# Designing an antibody Fv against mouse S100-A8

The target is protein S100-A8 from Mus musculus: PSELEKALSNLIDVYHNYSNIQGNHHALYKNDFKKMVTTECPQFVQNINIENLFRELDINSDNAINFEEFLAMVIKVGVASHKDSHKE

The starting Fv, numbered sequentially along each chain, is: VH: QITLKESGPTLVKPTQTLTLTCSFSGFSLSTYGTRVGWIRQPPGKALEWLALINGRDQKEHTTSLKTRLTISKDTSKNQVVLTMTNMDPVDTATYYCARYSGDSPDGDDFIDIWGQGTTVTVSS VL: ELVLTQPPSVSAAPGQKVTISCSGSSSNIGIFDVSWYQQLPGTAPKLLIYDSSKRPSGIPDRFSGSKSGTSATLGITGLQTGDEADYYCGTYDPSLRQDVFGGGTELTVL

Co-folded model of the target and the binder:
């Protein structure tokens, strides 16, 4: 598979690993979300309020993060990381 | 009524493998969010977290003992098994199994029910 | 080399109030809630406080919990001799990818 396909598969795997621990097969609840972001995005979480991020991402207000909402978080992390890559 | 009970040998010799079984009732590992873990306490000392397992066979082990610990389950028997290799006198402790009550809407995971513990002595 | 630090002991007279602190870091207590466990002499621990401040059914309201910043506090009012026990805080540490406990605090009621 291509490098982009590997990256997408890794994102899918991360989501399923954390949603699989405590939730039903398609939900990432707040506790799992906190474990995921602190483990996978440690630099990003140092400057944010994780509770507020969870609330922002939970667009349908069902107290869980679906895969689409997870990708919205990935966009936020990616933009922040890209900006940092241009700073010294 | 929810109960957990530890069973296994109370005396092992150095270098032997310890196998402890946690038999529980009143809940199932197949229930959403449920995990069973192991904690030990050397005599007169603090609690030390060891390992946990959930119904989907996802596992975590304390880093310092990861190469010596194995955790497994038999969901049909309501049992979780901890195996620790190469026992040493410093491993003498009371071993507890415990249920985690975890649900994201209710907050972070915590241990809601502890077993009574089984004391294991490692001695020649 | 415990991740969570508690005072080794506290004491007070019957009827008084004590607090037990649990100091962690911005990565554990700063993010994750704290649980407290009571261990009476010769017995297994039992849950006393979860989600930093909530009491399970059967725990009297003279037990309370809170957290602020990187520290958590267990408060006990109206001390009784039956409260003599070891008290442990616990939380999740993402750098270790495991649960961690404090070293425990021995409460003596004098």
């Amino acid at each position: 598979p291509s490098e982009l396909e590997k990256a997408l598969s890794n994102l899918i795997d991360v989501y399923h690993n954390y949603s699989n621990i405590q939730g039903n097969h398609h939900a990432l609840y707040k506790n799992d979300f906190k474990k995921m972001v602190t483990t996978e995005c440690p630099q990003f979480v140092q400057n944010i309020n994780i509770e507020n991020l969870f609330r922002e991402l939970d667009i349908n207000s069902d107290n869980a993060i679906n895969f689409e909402e997870f990708l919205a978080m990935v966009i936020k992390v990616g933009v922040a990381s890209h900006k940092d890559s241009h700073k010294e | 009524q929810i109960t957990l009970k530890e069973s296994g040998p109370t005396l092992v010799k150095p270098t032997q493998t310890l196998t402890l079984t946690c038999s529980f009732s009143g809940f199932s590992l197949s229930t959403y969010g449920t995990r069973v873990g192991w904690i030990r306490q050397p005599p007169g000392k603090a609690l030390e977290w060891l390992a946990l397992i959930n119904g989907r066979d996802q596992k975590e082990h304390t880093t310092s003992l990861k190469t010596r610990l194995t955790i497994s389950k038999d969901t049909s028997k309501n049992q979780v098994v901890l195996t620790m290799t190469n026992m040493d006198p410093v491993d003498t402790a009371t071993y507890y199994c415990a249920r985690y009550s975890g649900d994201s809407p209710d907050g972070d995971d915590f241990i809601d029910i502890w077993g009574q513990g089984t004391t294991v002595t490692v001695s020649s | 080399e415990l991740v969570l630090t508690q005072p080794p002991s506290v004491s007070a007279a019957p009827g008084q109030k004590v607090t037990i602190s649990c100091s962690g870091s911005s990565s554990n207590i700063g993010i994750f809630d704290v649980s407290w466990y009571q261990q009476l002499p010769g017995t297994a621990p039992k849950l006393l406080i979860y989600d930093s401040s909530k009491r399970p059914s059967g725990i009297p309201d003279r037990f309370s919990g809170s957290k602020s910043g990187t520290s958590a506090t267990l408060g006990i009012t109206g001390l009784q001799t039956g409260d003599e026990a070891d008290y442990y805080c616990g939380t999740y540490d993402p750098s270790l990818r495991q649960d961690v406990f404090g070293g425990g605090t021995e409460l003596t009621v004098l």

All structures and binding outcomes here are computational predictions, and none has been measured.

## CDR-H3 beside target Tyr29

What does VH S104Y do to the starting design?

Predicted affinity is much higher. VH Ser104 only grazes target Gln22 and Tyr29, whereas tyrosine rests against Tyr29. Nearby, VH Pro105 gains a backbone hydrogen bond with target Lys30, and VH Asp108 bonds to target Asn31, suggesting that the ring helps seat the loop. This design becomes the reference, the running best on which mutations are made.

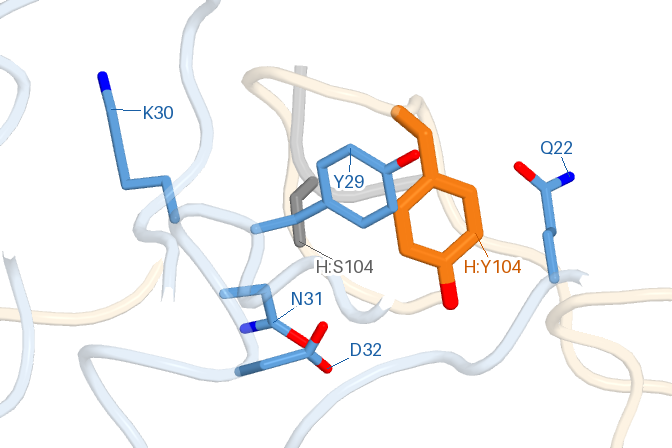
VH S104Y near target Gln22, Tyr29 and Lys30, with the old side chain gray, the new one orange and target residues blue. Throughout, dashed lines are the polar contacts of just the one model drawn; the description keeps to bonds found in a majority of the models.

## CDR-H2 and CDR-L3

How do VH R56S and E60R fare together with VL P94T and Q98E?

They come out far behind in the prediction. In the reference, VH Arg56 hydrogen-bonds to the backbone of target His16 and Ser19, and VL Pro94 lies against target Thr38; the other two positions make no lasting contact. The mutant cannot be placed reliably, so its contacts offer no explanation.

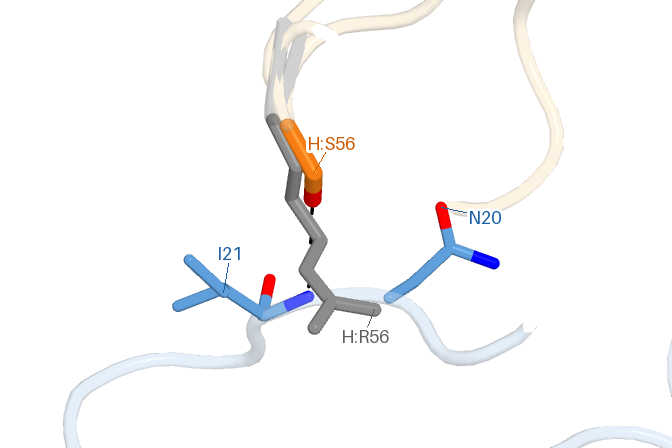
VH R56S near target Asn20 and Ile21, with the old binder overlaid on the new pose.

What if VH R56T is paired with VL P94T?

The pair is predicted to be strongly deleterious. VH Thr56 loses the arginine's hydrogen bonds and merely brushes target Asn20. VL Thr94 keeps its contact with target Thr38 and adds a hydrogen bond, but VL Ile31 comes away from target Thr38 and Ile50. Either mutation could be responsible.

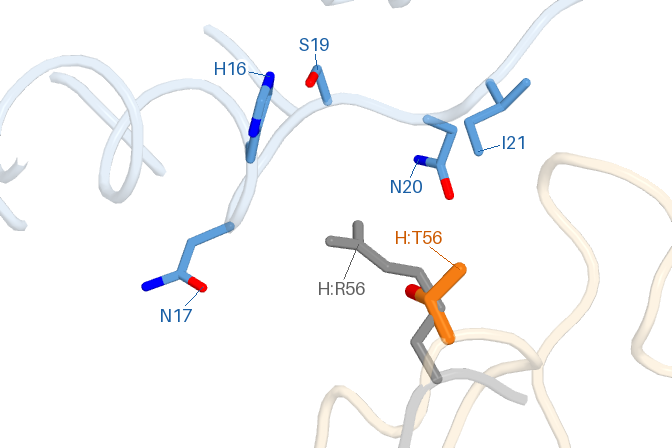
VH R56T beside target His16, Ser19 and Asn20.

What does VL P94T do alone?

It is predicted to weaken binding greatly, enough that it could account for both preceding losses. Despite the added hydrogen bond to target Thr38, distant VH Pro105 loses its contacts with target Lys30 and Asn63. Proline restricts the backbone, so it may hold CDR-L3 in a shape that positions the whole Fv.

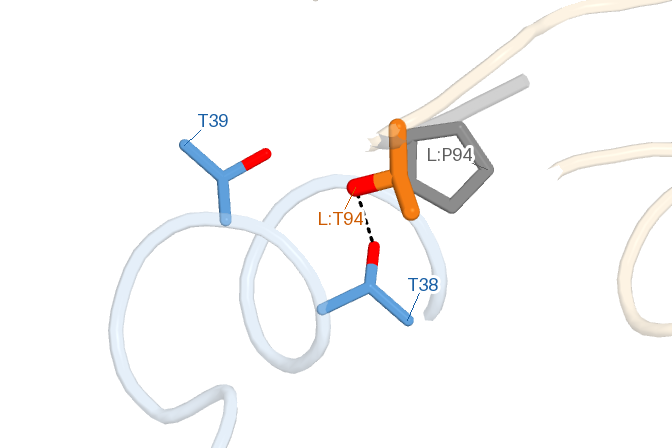
VL P94T beside target Thr38 and Thr39.

## The VH loops

What follows from combining VH T34S, R56S, E60R and D108P?

Predicted affinity is slightly higher, and all four enter the reference. The pose shifts: VH Ser56 touches target Ile21 and bonds to its backbone, and VH Arg35 forms a salt bridge with target Asp32. In exchange, VH Pro108 gives up a salt bridge to target Lys34, VH Arg60 sits near the like-charged target Lys35, and VH Tyr104 leaves target Tyr29. VH position 34 stays out of steady contact. This step isolates no single cause.

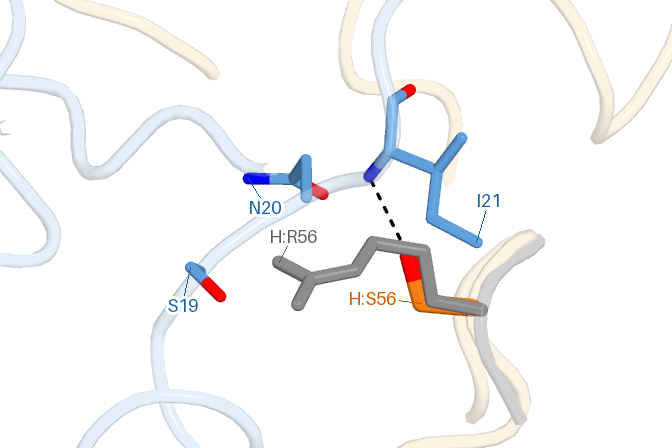
VH R56S near target Ser19, Asn20 and Ile21, with the old binder overlaid on the new pose.

How does VH Y32R with VL Q98E compare?

It comes out behind in the prediction. VH Arg32 preserves the tyrosine's contact with target Tyr29 and adds a hydrogen bond, while VL position 98 has no stable contact in either form. The contacts neither explain the loss nor show which mutation causes it.

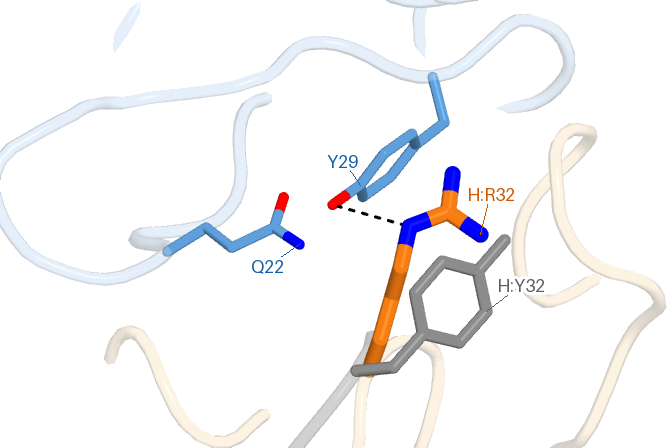
VH Y32R beside target Gln22 and Tyr29.

What happens when VH R35I removes a charge from CDR-H1?

The mutation is predicted to be neutral and is not kept. VH Arg35 pairs with target Asp32 but also lies near target Lys35; isoleucine only skims target Asn20. Losing an attraction and a repulsion together may roughly cancel, and new CDR-H2 contacts with target Ser19 and Asn20 may also compensate.

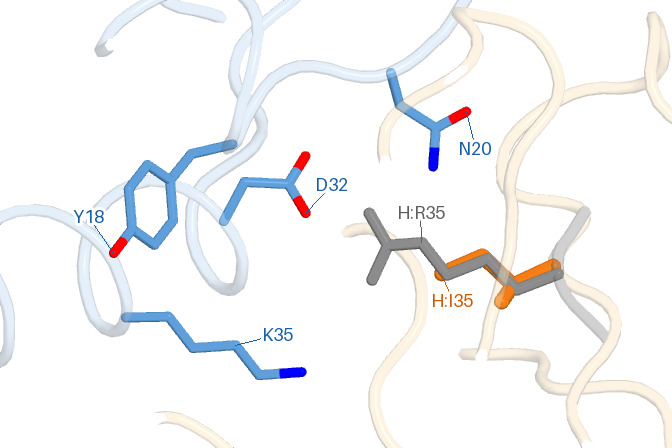
VH R35I among target Asn20, Asp32 and Lys35.

What does VH P108D, a return to the starting residue, do?

Predicted affinity is lower. Aspartate restores the salt bridge to target Lys34 where proline makes only glancing contacts, but VH Arg35 loses its bridge to target Asp32 and VH Ser56 no longer rests on target Ile21. Proline probably contributes through loop shape, supporting contacts elsewhere.

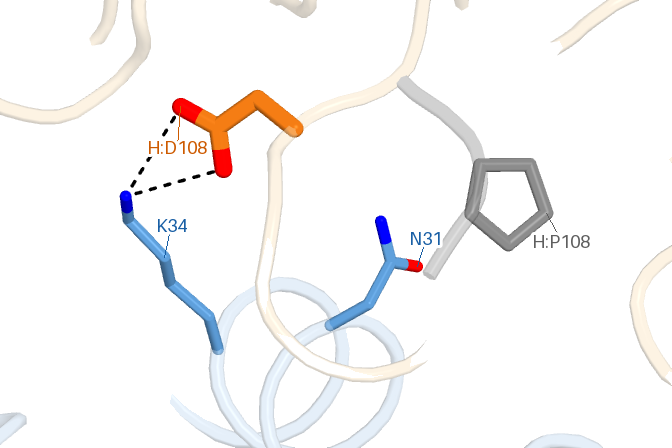
VH P108D near target Asn31 and Lys34, with the old binder overlaid on the new pose.

## Around the target helix from Lys30 to Glu40

What is the effect of VH R60E with VL P94G?

The combination is predicted to be severely damaging. VH Glu60 removes the like-charge encounter with target Lys35 but finds no partner. VL Gly94 retains little of proline's fit against target Thr38 and Thr39, the pose shifts, and VL Tyr92 loses its hydrogen bond to that same Thr39. This fits a need for proline, although the two mutations are not separated.

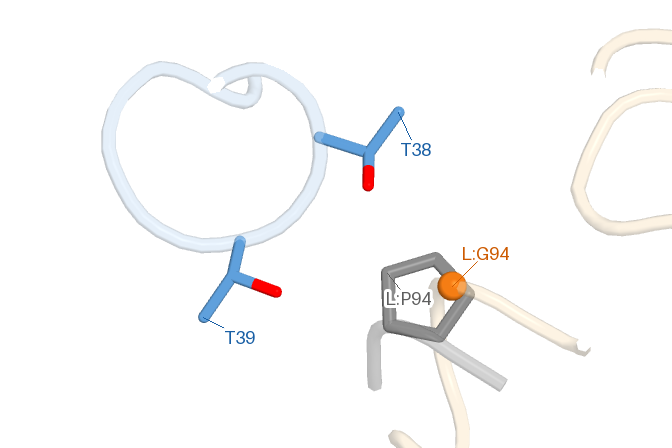
VL P94G beside target Thr38 and Thr39.

Where does VH D109H with VL I31A, Y92L and R97N leave the design?

It falls far behind in the prediction, with no dependable pose. The original side chains supply salt bridges from VH Asp109 to target Lys35 and from VL Arg97 to target Glu40. VL Ile31 also leans on target Thr38, and VL Tyr92 bonds to target Thr39. Replacing them together plausibly removes too much of the hold on this helix.

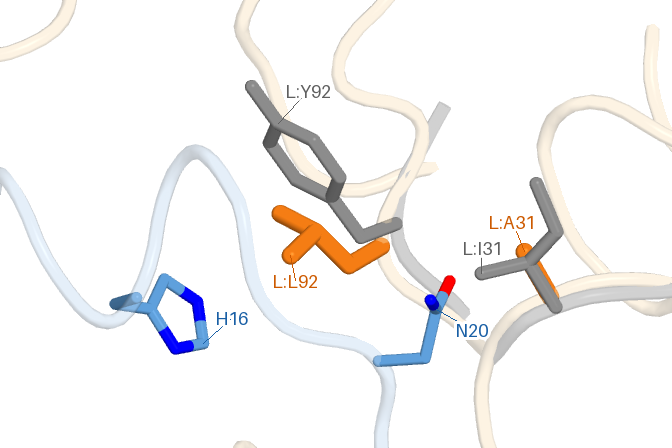
VL Y92L and I31A, with target His16 and Asn20 drawn and the old binder overlaid on the new pose.

How about VH P105Q with VL I31H?

This step is predicted to weaken binding. VL His31 keeps the backbone bond to target Lys34 and the contact with Thr38, and also reaches target Ile50. VH Gln105, however, loses proline's close fit to target Asn63, and the backbone-to-backbone bond between VH Asp106 and target Asn31 disappears. A loosened CDR-H3 is one possible cause, though the histidine may contribute.

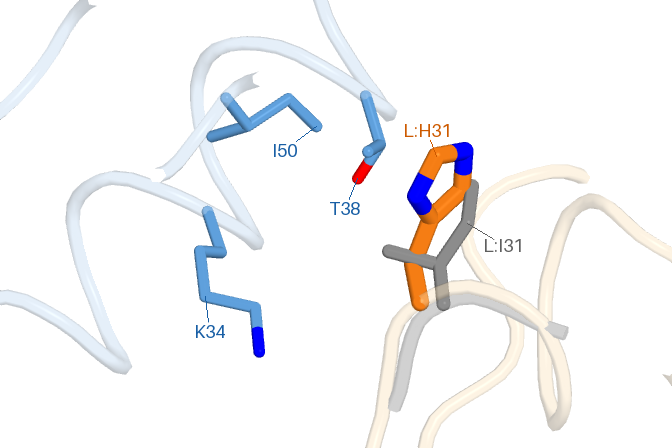
VL I31H beside target Lys34, Thr38 and Ile50.

What if CDR-L3 takes both VL Y92N and P94L?

Predicted affinity is far lower, and the model settles on no trustworthy pose. The mutations remove the aromatic ring that lies against target Lys35, the hydroxyl that bonds to target Thr39, and the proline that meets target Thr38 and Thr39. Losing proline may be enough, judging by VL P94T.

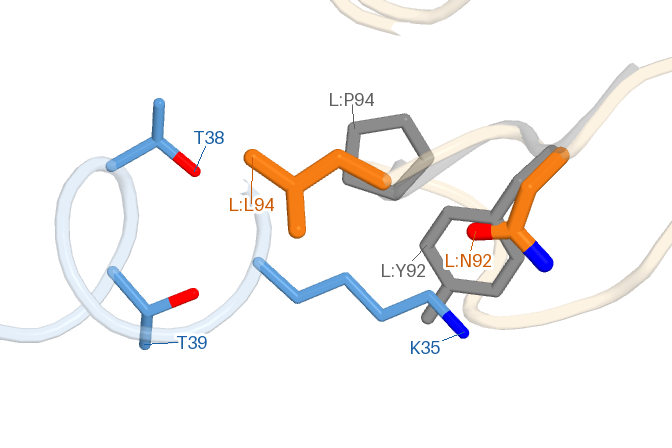
VL P94L and Y92N near target Lys35, Thr38 and Thr39, with the old binder overlaid on the new pose.

What does VH D106S change?

It is predicted to be tolerated, with about the same affinity, and the reference stays. Serine gives up the salt bridge to target Lys30 but keeps the backbone hydrogen bonds to target Asn31. That bridge may be dispensable, or offset by new bonds from VH Gln58 to the backbone of target Tyr18 and Ser19.

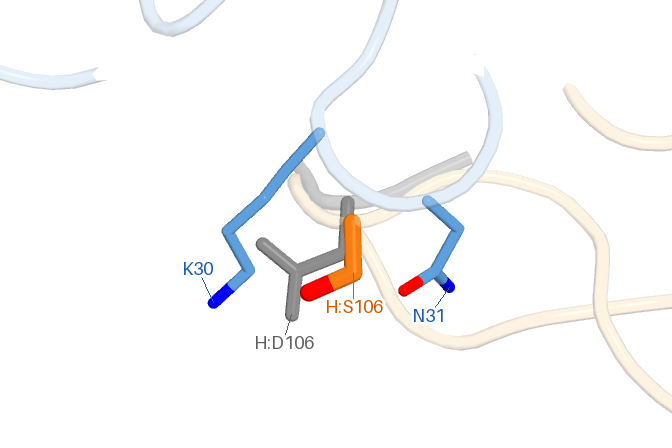
VH D106S beside target Lys30 and Asn31.

## Target His16 to Tyr29 and the adjoining helix

How does the design respond to VH Y32T?

It comes out slightly behind in the prediction. Threonine loses the ring's contact with target Tyr29 and scarcely reaches target Ile21. A longer side chain seems useful here, while new CDR-H2 bonds to the target backbone may soften the loss.

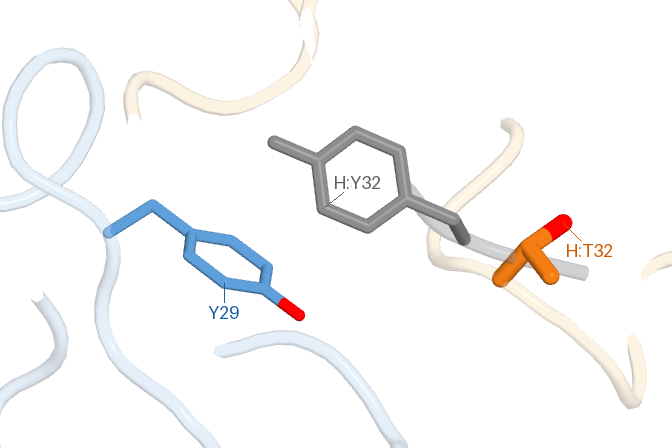
VH Y32T beside target Tyr29.

What results from VH Y32E, S56R and Q58K plus VL Y92F?

The set is predicted to be highly deleterious. VH Glu32 trades target Tyr29 for contacts from Ile21 to Gly23. VH Arg56 reaches target His16 but loses serine's bond to the Ile21 backbone, and VH Lys58 stays against target Asn17. VL Phe92 still touches target Lys35 but cannot bond to Thr39. The new contacts evidently do not compensate, and the cause remains unresolved.

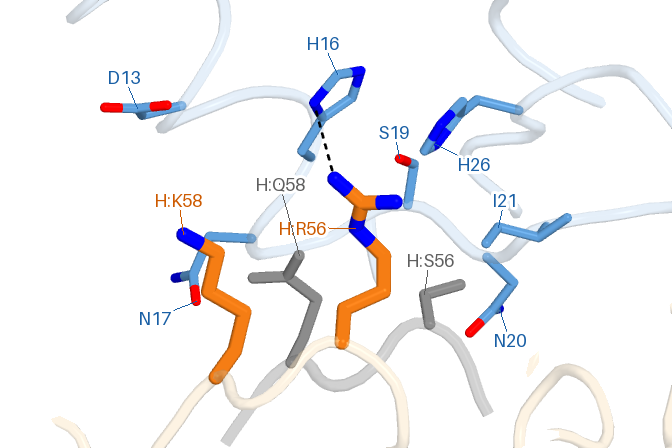
VH S56R and Q58K near target His16, Asn17, Ile21 and His26.

And with only VH Q58K and VL Y92F?

Predicted affinity is again much lower. VH Lys58 adds a hydrogen bond to the backbone of target His16, while VL Phe92 again lacks the bond to target Thr39. The missing hydroxyl is a plausible cause, but so is a long, charged residue at VH position 58.

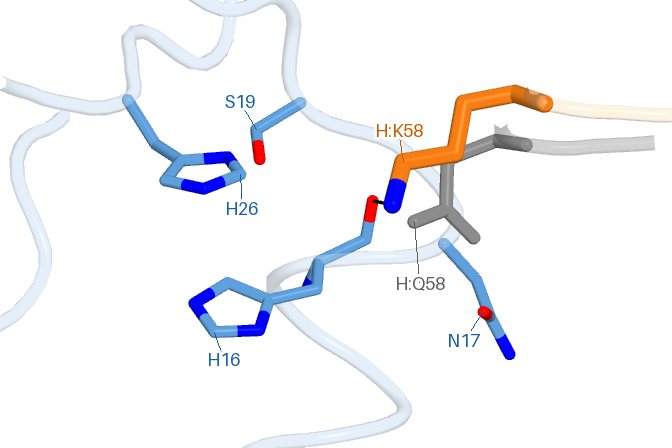
VH Q58K beside target His16 and Asn17.

How do VH Q58Y, D106T and D109L fare with VL R97H?

They are predicted to weaken binding sharply. VH Tyr58 still meets target Asn17, VH Thr106 and Leu109 still contact target Asn31, and VL His97 gains a bond to target Tyr18. However, the salt bridges to target Lys30, Lys35 and Glu40 all vanish. Since VH D106S is tolerated in the prediction, the latter two bridges are likelier to matter.

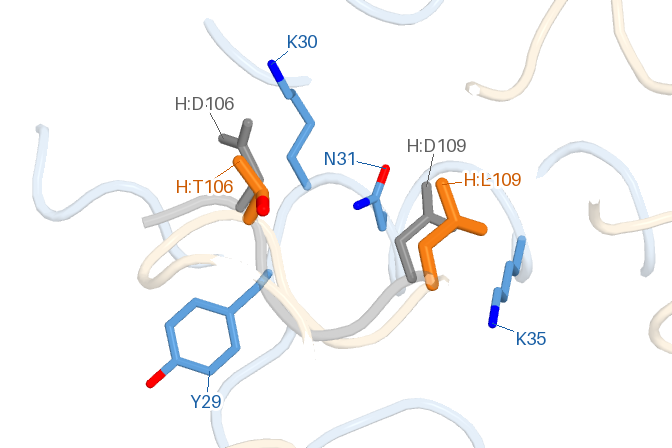
VH D106T and D109L near target Lys30, Asn31 and Lys35.

What does lengthening an acidic side chain through VH D109E do?

The mutation is predicted to be very damaging. Glutamate keeps the salt bridge to target Lys35 but no longer nestles against target Asn31, and CDR-H3 loses packing at target Lys30 and Asn63. The extra methylene may displace the loop, so charge alone appears insufficient.

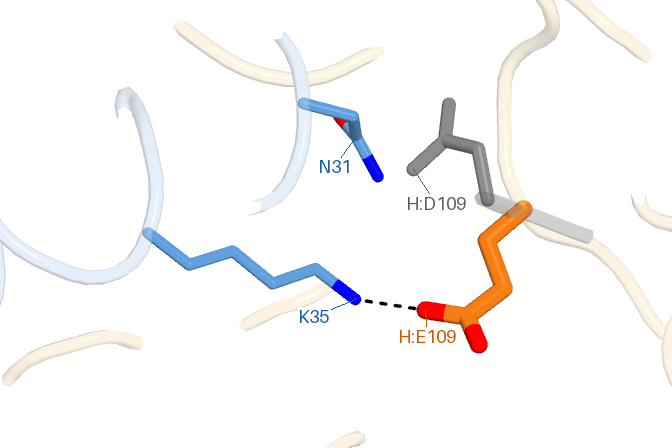
VH D109E beside target Asn31 and Lys35.

What happens when VH Y32R accompanies VH Q58G?

The pair comes out ahead in the prediction, and both mutations are kept. VH Arg32 again adds a hydrogen bond to target Tyr29, while VH Gly58 largely releases target Asn17. The backbones of VH Gly33 and Ser34 now bond to target Asn20, and VH Gly33 also pairs with the backbone of target Ile21. Less bulk may let CDR-H1 settle against this strand, but neither mutation is tested alone, and the earlier VH Y32R step also carries VL Q98E.

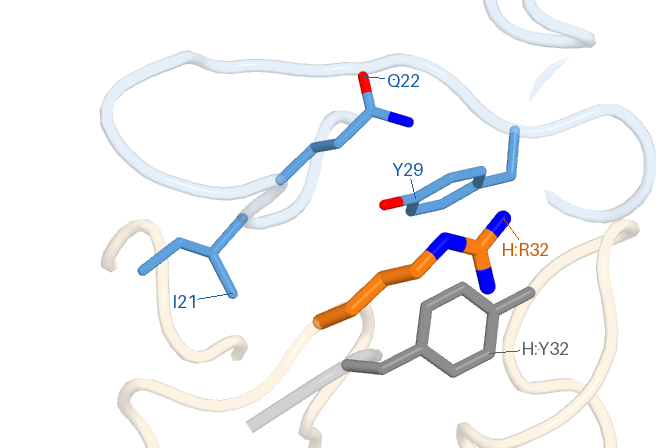
VH Y32R beside target Ile21, Gln22 and Tyr29.

## The whole interface

The best design carries VH Y32R, T34S, R56S, Q58G, E60R, S104Y and D108P, with VL unchanged. Its modelled interface is confident, and its predicted affinity is far higher than at the start.

Its sequence is: VH: QITLKESGPTLVKPTQTLTLTCSFSGFSLSTRGSRVGWIRQPPGKALEWLALINGSDGKRHTTSLKTRLTISKDTSKNQVVLTMTNMDPVDTATYYCARYSGDYPDGPDFIDIWGQGTTVTVSS VL: ELVLTQPPSVSAAPGQKVTISCSGSSSNIGIFDVSWYQQLPGTAPKLLIYDSSKRPSGIPDRFSGSKSGTSATLGITGLQTGDEADYYCGTYDPSLRQDVFGGGTELTVL

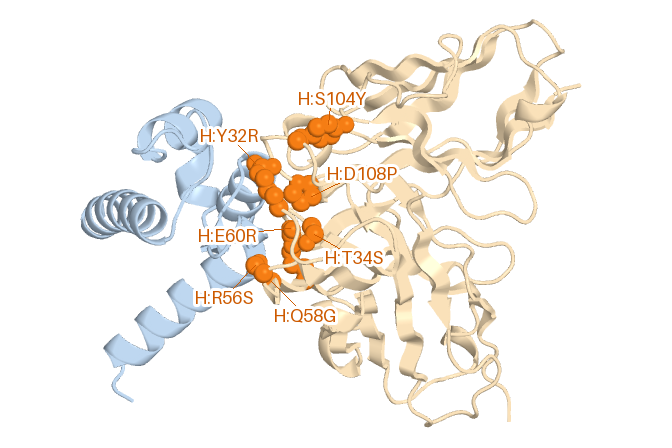
The final complex, with the target pale blue, the binder pale orange and side chains that differ from the start as orange spheres.

Along the target helix, the predictions favor a short acid, VH Asp109, against target Asn31 and Lys35, and a rigid VL Pro94 against target Thr38 and Thr39. Single mutations support both. Combined mutations also point to VL Tyr92 with its hydroxyl, and to a positive VL Arg97 opposite target Glu40. VL Ile31 and Phe32 add nonpolar contact around target Thr38.

Elsewhere, the predictions favor proline at VH 108, a long side chain at VH 32 that reaches target Tyr29, and, less certainly, small residues at VH 56 and 58 beside the stretch from target His16 to Ile21. Tyrosine at VH 104 brings a large predicted gain, although its direct contact does not persist.

They argue against replacing VL Pro94, lengthening VH Asp109, or stripping several salt bridges from the helix at once. An added hydrogen bond or salt bridge is also best avoided when it costs a proline that appears to shape the loop.